# A nanobody against a bacterial FeoA domain

The target is a bacterial FeoA domain protein, from a family of small proteins associated with ferrous iron uptake.

Target sequence: MTLAEAKEGKHFIVTATRSDEVTMQAVRFGIGEGARIGIAKNIKGGPVIIALNEMELAVGRDVAFQIDVSEVG

Starting nanobody (VHH, 114 residues): DVQLQESGGGLVQAGGSLRLSCAASGSNYILSAMGWWRQAPGKEREFVARIDGFRDTDLADSVKGRFTISIDSAENTLALQMNRLKPEDTAVYYCFAKSGRDYWGQGTQVTVSS

The site combines a helix bearing Gln25, Arg28 and Phe29, a strand running from Met55 to Val59, and the Gly60 to Val63 segment that follows, with Pro47 and Ile49 alongside. The nanobody meets it mainly through CDR1 and CDR2. Numbering is sequential along each chain and follows no antibody scheme.

All structures and binding effects here are predictions, not measurements, and may be mistaken. Each design is built on the current lead and compared with it, beginning with the starting nanobody.

## CDR3 and the flanks of the site

The first design makes the CDR3 substitution Ser99→Arg, and computed binding goes down sharply. The serine only grazes target Phe29, and with arginine the nanobody has no reliable placement. A long, charged side chain may be hard to fit there, but no contacts are available to confirm it.

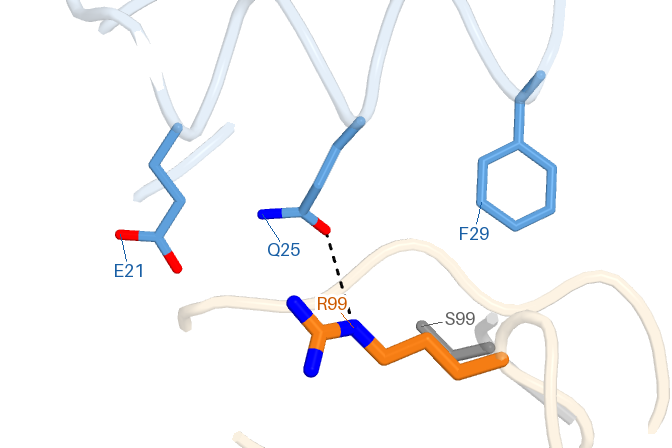
Ser99→Arg near target Glu21, Gln25 and Phe29, with the old side chain in gray, the new one in orange and target residues in blue. These views use one predicted model apiece and draw its polar contacts as dashes; some don't hold up in repeat predictions, and the text doesn't count them.

With Ser27→Arg in CDR1, the modelled interface is about as good as before. Serine makes backbone hydrogen bonds with target Arg61 and Asp62, plus a further hydrogen bond to Asp62. Arginine merely brushes Asp62, despite the opposite charges. Binder Asn28 gains backbone hydrogen bonds to target Gln25 and Asp62, which may compensate. Serine stays.

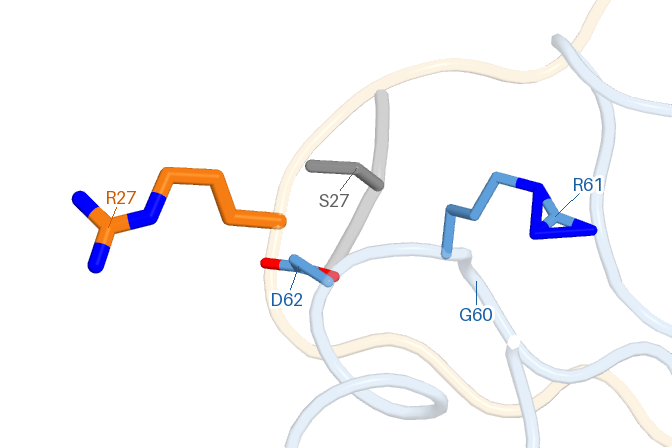
Ser27→Arg beside target Gly60, Arg61 and Asp62.

In CDR2, Arg55→Tyr makes the modelled interface deteriorate. Arginine lies along target Glu54, Met55 and Glu56, whereas tyrosine reaches only Glu56, albeit with a hydrogen bond. Binder Ser27 also loses its backbone bond to target Arg61. This acidic stretch probably suits a long, positive side chain.

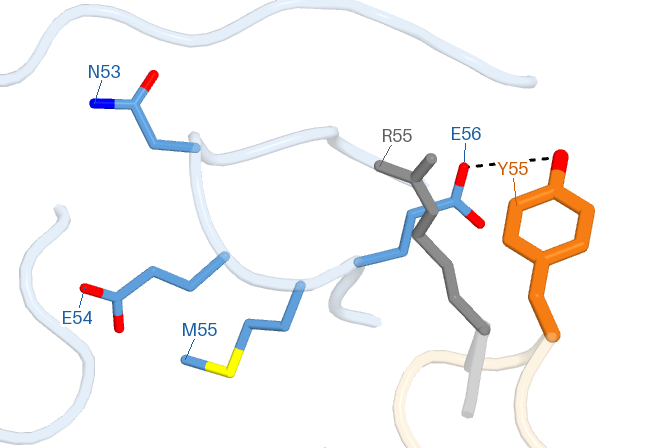
Arg55→Tyr beside target Asn53, Glu54, Met55 and Glu56.

Arg55→Gly sends computed binding far down. With no side chain left to cover target Glu54 to Glu56, the complex cannot be modelled with confidence. Together with the tyrosine result, this suggests that arginine's reach and charge help position CDR2.

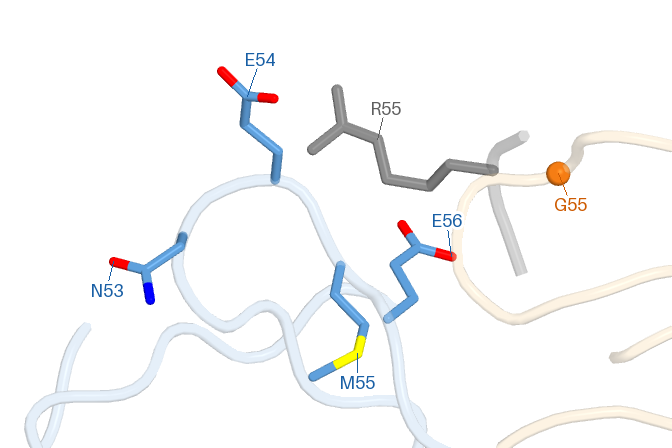
Arg55→Gly next to the target stretch from Asn53 to Glu56.

Ser27→Asp leaves computed binding essentially unchanged. Aspartate rests against target Arg61 and Asp62, and the backbone bonds shift from that pair to Asp62 and Val63. Neither charge offers an advantage here, so the starting nanobody remains the current lead.

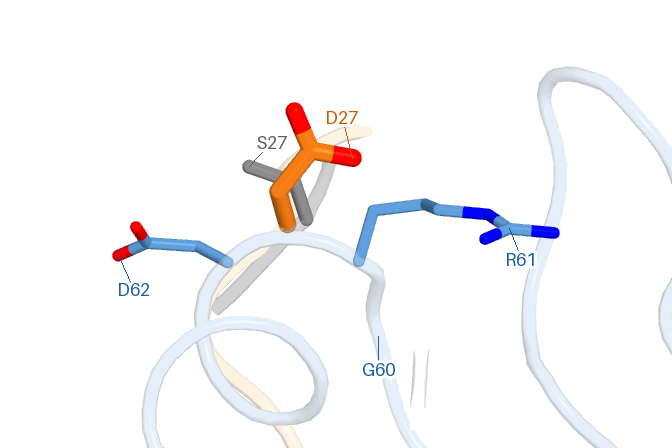
Ser27→Asp with target Gly60, Arg61 and Asp62.

## Around the target helix

The modelled interface deteriorates severely with Ile30→Tyr in CDR1. Isoleucine sits in a largely hydrophobic pocket between helix and strand, touching target Gln25, Phe29, Leu57, Val59 and Val63. Tyrosine yields no dependable binding geometry, plausibly because its ring is too large for the space.

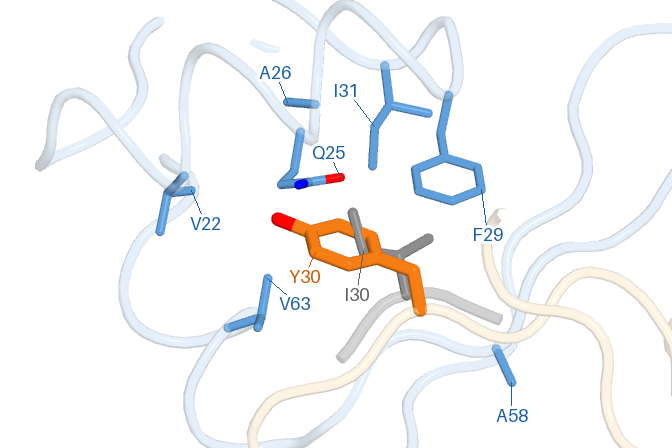
Ile30→Tyr among target Val22, Gln25, Ala26, Phe29, Ile31, Ala58 and Val63.

The next design combines Asp52→Arg in CDR2 with Gly100→Asp in CDR3, and computed binding goes up. Gly100 only skims target Arg28 and Phe29, while Asp100 forms a salt bridge with Arg28. Asp52 has no steady contact, and Arg52 lightly touches target Glu56. The backbone bond to Glu56 passes from binder Gly53 to Phe54, and binder Ser32 and Phe54 loosen from target Phe29 and Ala58, respectively.

Both new charges complement nearby target charges, but neither substitution is tested alone, so the credit belongs to the pair. This design becomes the current lead.

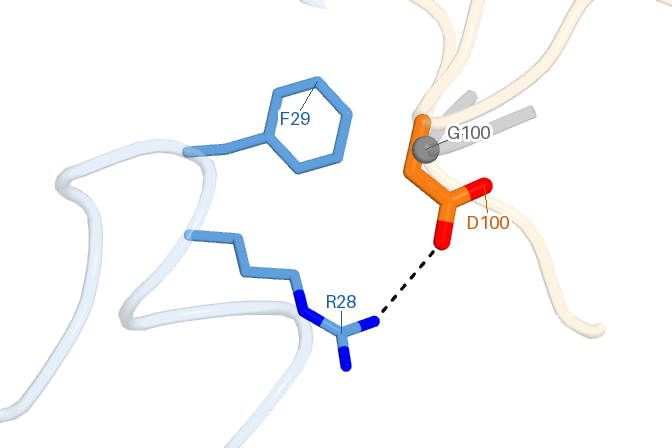
Gly100→Asp facing target Arg28 and Phe29.

## CDR1 along the target strand

Computed binding goes down with binder Tyr29→Phe. Tyrosine contacts target Pro47 and Gly60 and makes a backbone bond with Gly60. Phenylalanine keeps the Gly60 contacts but loses Pro47, and binder Ser27 loses some contact with target Arg61 and Val63. A new salt bridge from binder Arg55 to target Glu56 does not make up the difference. The hydroxyl may help seat the ring against the proline.

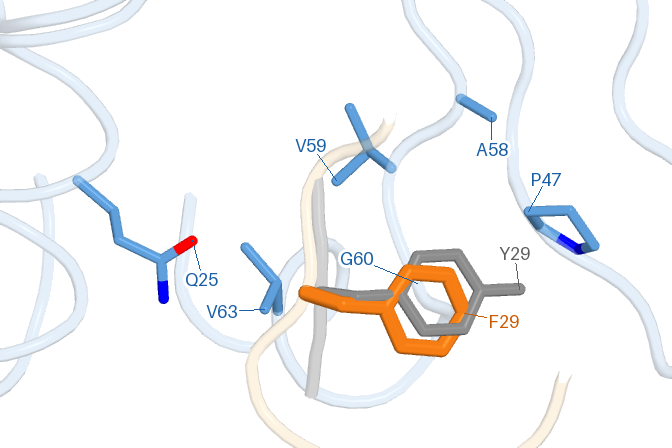
Binder Tyr29→Phe near target Pro47, Ala58, Val59 and Gly60.

Ser27→Tyr causes the modelled interface to deteriorate. In the current lead, serine makes backbone bonds with target Arg61, Asp62 and Val63. Tyrosine simply leans on Asp62, and binder Tyr29 comes away from target Pro47. Binder Asn28 gains a backbone bond to target Gln25, much as it does with arginine here, so the added loss at Pro47 may explain why tyrosine fares worse.

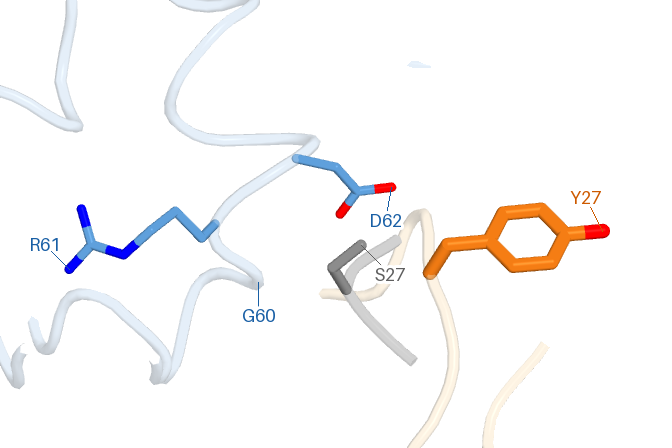
Ser27→Tyr alongside target Gly60, Arg61 and Asp62.

The modelled interface improves with Ser32→Thr. Serine makes only glancing contact with target Phe29, Glu56 and Leu57, while threonine settles against Phe29 and Leu57. Its extra methyl group probably fills a small hydrophobic gap, outweighing the lost contact between binder Ile30 and target Val59. Thr32 joins the current lead.

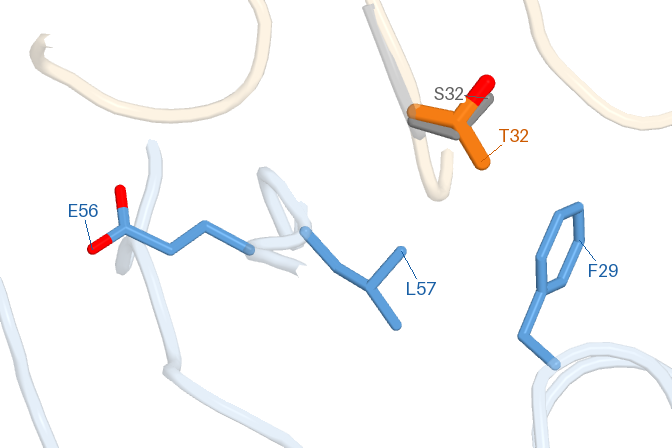
Ser32→Thr against target Phe29, Glu56 and Leu57.

Binder Tyr29→Arg brings computed binding down steeply. Arginine keeps the backbone bond with target Gly60 and forms a salt bridge with Glu21, but gives up the ring's packing against Pro47 and Gly60. The loop's hydrogen bonds also rearrange: binder Ser27 loses its backbone bond to target Arg61, and Asn28 loses its bond to Glu21. The salt bridge appears to be a poor exchange for a well-seated ring.

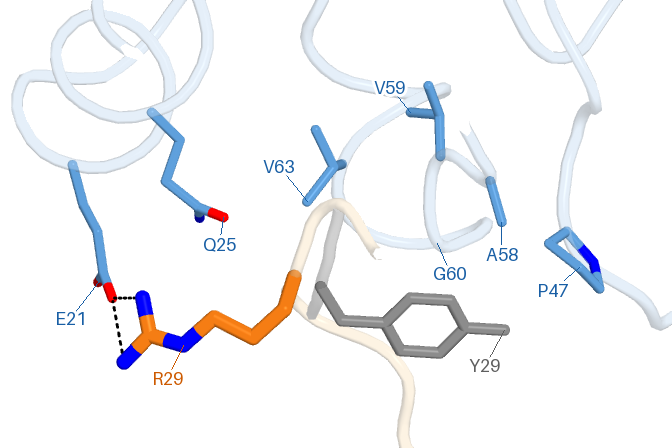
Binder Tyr29→Arg with target Glu21, Gln25, Pro47 and Gly60.

Binder Tyr29→Phe returns, now in the presence of Thr32, and the modelled interface deteriorates markedly. Again the Gly60 contacts survive and the Pro47 contact goes. Binder Asn28 also loses its hydrogen bond to target Gln25. The repeat supports a role for the hydroxyl, although the contacts do not clearly explain the larger penalty.

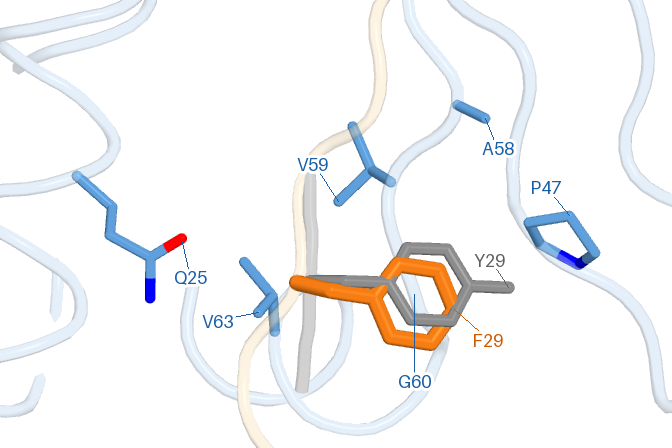
Binder Tyr29→Phe among target Gln25, Pro47, Gly60 and Val63.

With Leu31→Phe, computed binding goes up. Both residues make the same backbone hydrogen bond with target Ala58, and the only new contact is a hydrogen bond from binder Ser27 to the backbone of target Asp62. The ring might steady CDR1, but the contacts say little about the cause. Phe31 is carried forward.

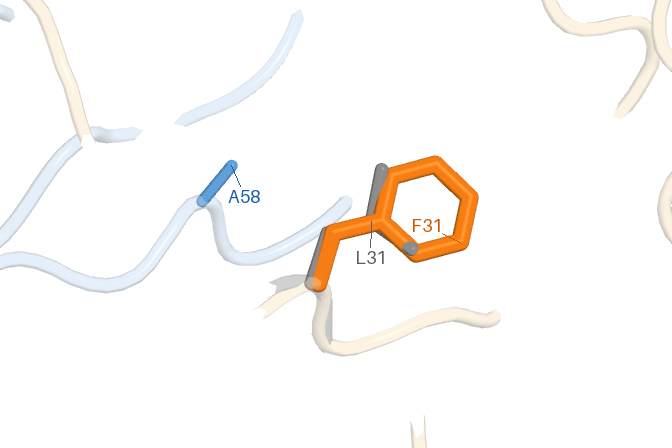
Leu31→Phe beside target Ala58.

Asn28→Pro produces a large deterioration in the modelled interface. Asparagine hydrogen-bonds to target Glu21 and Gln25, while proline only rests against Asp62. Neighbouring Ser27 loses its backbone bonds with target Arg61 and Asp62. Proline removes a polar side chain and restricts the backbone, which probably disturbs the start of the loop.

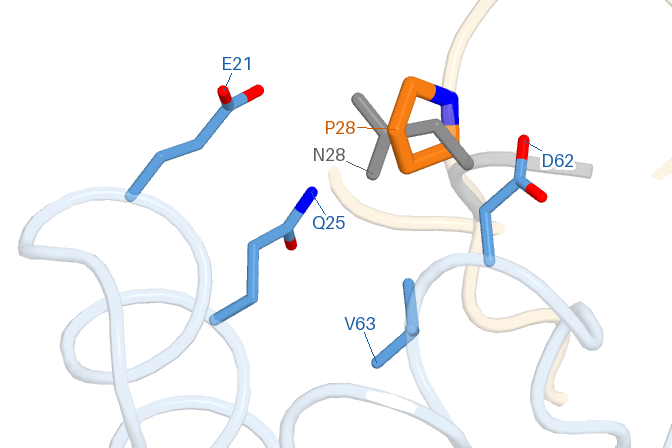
Asn28→Pro near target Glu21, Gln25, Asp62 and Val63.

## CDR2 and CDR1 on either side of the strand

Computed binding falls a long way with Gly53→Ile in CDR2. Glycine has faint contact with target Ile49 and Glu56, and isoleucine adds only an equally faint touch on Ala58. Meanwhile, binder Phe54 loses its backbone bond to Glu56. Branching close to the backbone may strain the loop without providing useful packing.

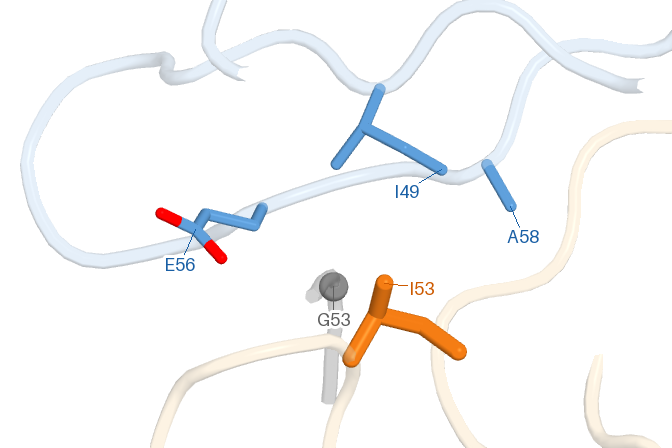
Gly53→Ile near target Ile49, Glu56 and Ala58.

Under Ile30→Phe, the modelled interface deteriorates drastically. Isoleucine's fit against target Gln25, Phe29, Leu57 and Val63 gives way to a complex with no trustworthy arrangement. Phenylalanine lacks tyrosine's hydroxyl yet fares similarly, which points to the ring's size or shape as the obstacle.

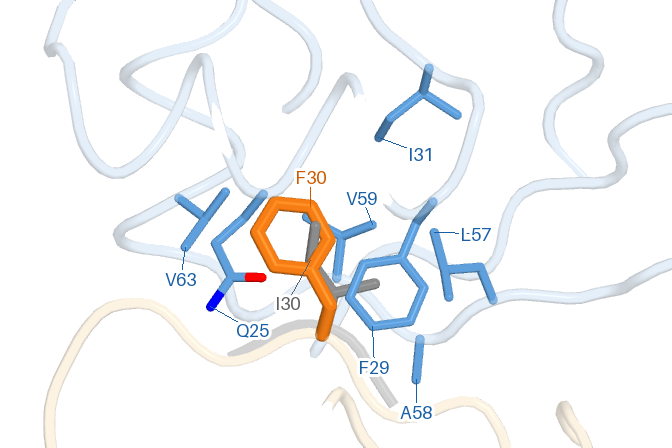
Ile30→Phe surrounded by target Gln25, Phe29, Ile31, Leu57, Val59 and Val63.

Computed binding holds steady with Ser27→Asn. Asparagine preserves the backbone bonds and packing with target Arg61 and Asp62, but drops serine's additional hydrogen bonds to Asp62 and its Gly60 contact. Binder Tyr29 gains contact with target Ala58. Serine's extra bonds seem dispensable, though the current lead keeps Ser27.

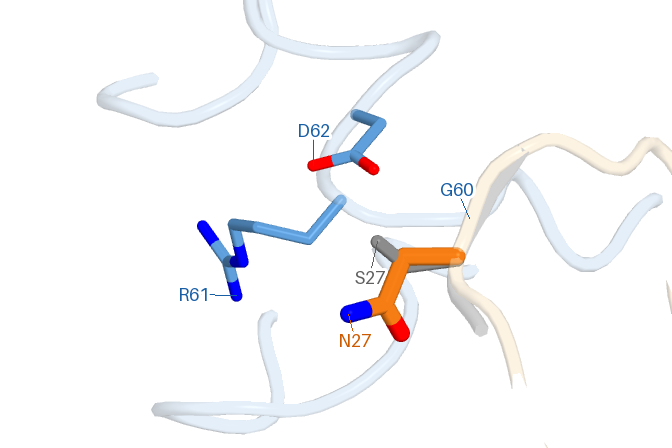
Ser27→Asn next to target Gly60, Arg61 and Asp62.

Binder Tyr29→Pro drives computed binding sharply down. The packing on target Pro47 and the backbone bond with Gly60 both disappear, leaving slight touches on Gln25, Ala58 and Gly60. Binder Ser27 also loses its backbone bonds with target Arg61 and Asp62. Proline has neither an aromatic ring nor a backbone NH, so it likely undermines both of tyrosine's roles.

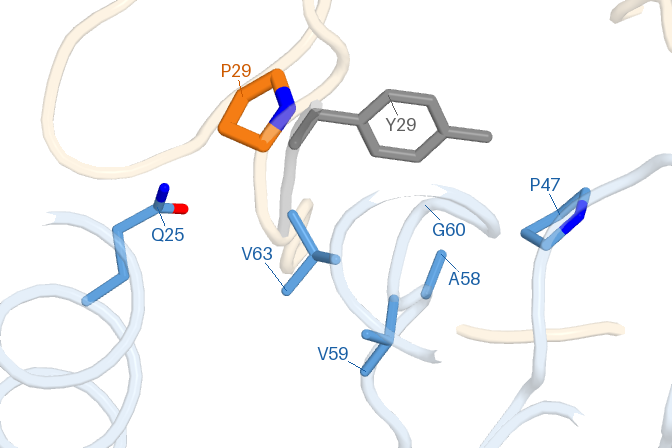
Binder Tyr29→Pro with target Gln25, Pro47, Ala58 and Gly60.

With Gly53→Phe, the modelled interface improves. Where glycine hardly reaches the target, phenylalanine lies against Ile49, Glu56, Leu57 and Ala58. Binder Thr32 gains contact with target Met55, and binder Phe54 and Arg55 close in on Glu56. Given the isoleucine result, hydrophobicity alone is not enough: a flat ring that branches farther from the backbone seems to suit this surface. Phe53 is kept.

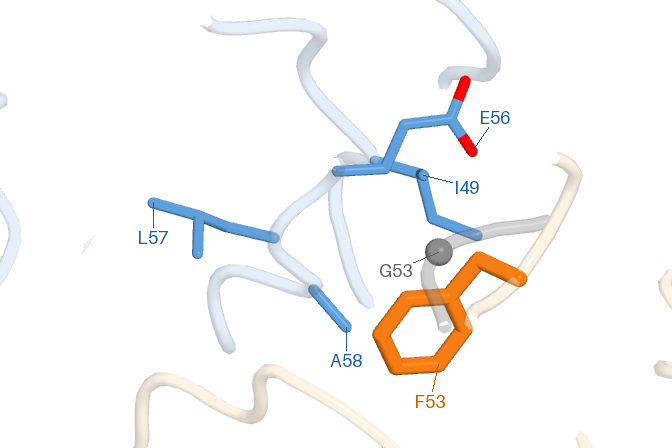
Gly53→Phe against target Ile49, Glu56, Leu57 and Ala58.

## The whole interface

That last design is the best overall, carrying Leu31→Phe, Ser32→Thr, Asp52→Arg, Gly53→Phe and Gly100→Asp. Its computed binding is far above that of the starting nanobody, and its interface is predicted with confidence.

Final sequence: DVQLQESGGGLVQAGGSLRLSCAASGSNYIFTAMGWWRQAPGKEREFVARIRFFRDTDLADSVKGRFTISIDSAENTLALQMNRLKPEDTAVYYCFAKSDRDYWGQGTQVTVSS

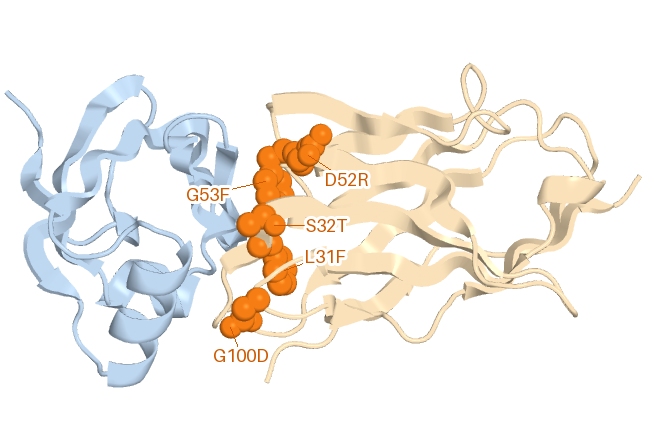
The final complex, with the target in pale blue, the binder in pale orange and side chains that differ from the start as orange spheres.

## What this target wants from a binder

The predictions favor a CDR1 whose backbone bonds to target Ala58, Gly60, Arg61 and Asp62, with closely fitted side chains. Binder position 30 prefers isoleucine to an aromatic in the pocket by target Phe29 and Leu57, and threonine at 32 extends that packing. Position 29 favors tyrosine reaching target Pro47, and 28 favors asparagine bonding to target Gln25. Phenylalanine is preferred at 31 for unclear reasons, while 27 accepts serine, asparagine, aspartate or arginine.

Outside CDR1, the models favor phenylalanine at binder 53 over target Ile49 and Ala58, and arginine at 55 along the acidic Glu54 to Glu56 stretch. They also favor Arg52 and Asp100 as a pair, with the latter bridging to target Arg28.

They disfavor proline at binder 28 or 29, aromatic rings at 30, tyrosine at 27, isoleucine at 53, arginine at 99, and tyrosine or glycine at 55. They also argue against trading Tyr29 for phenylalanine or arginine, even when a new salt bridge appears.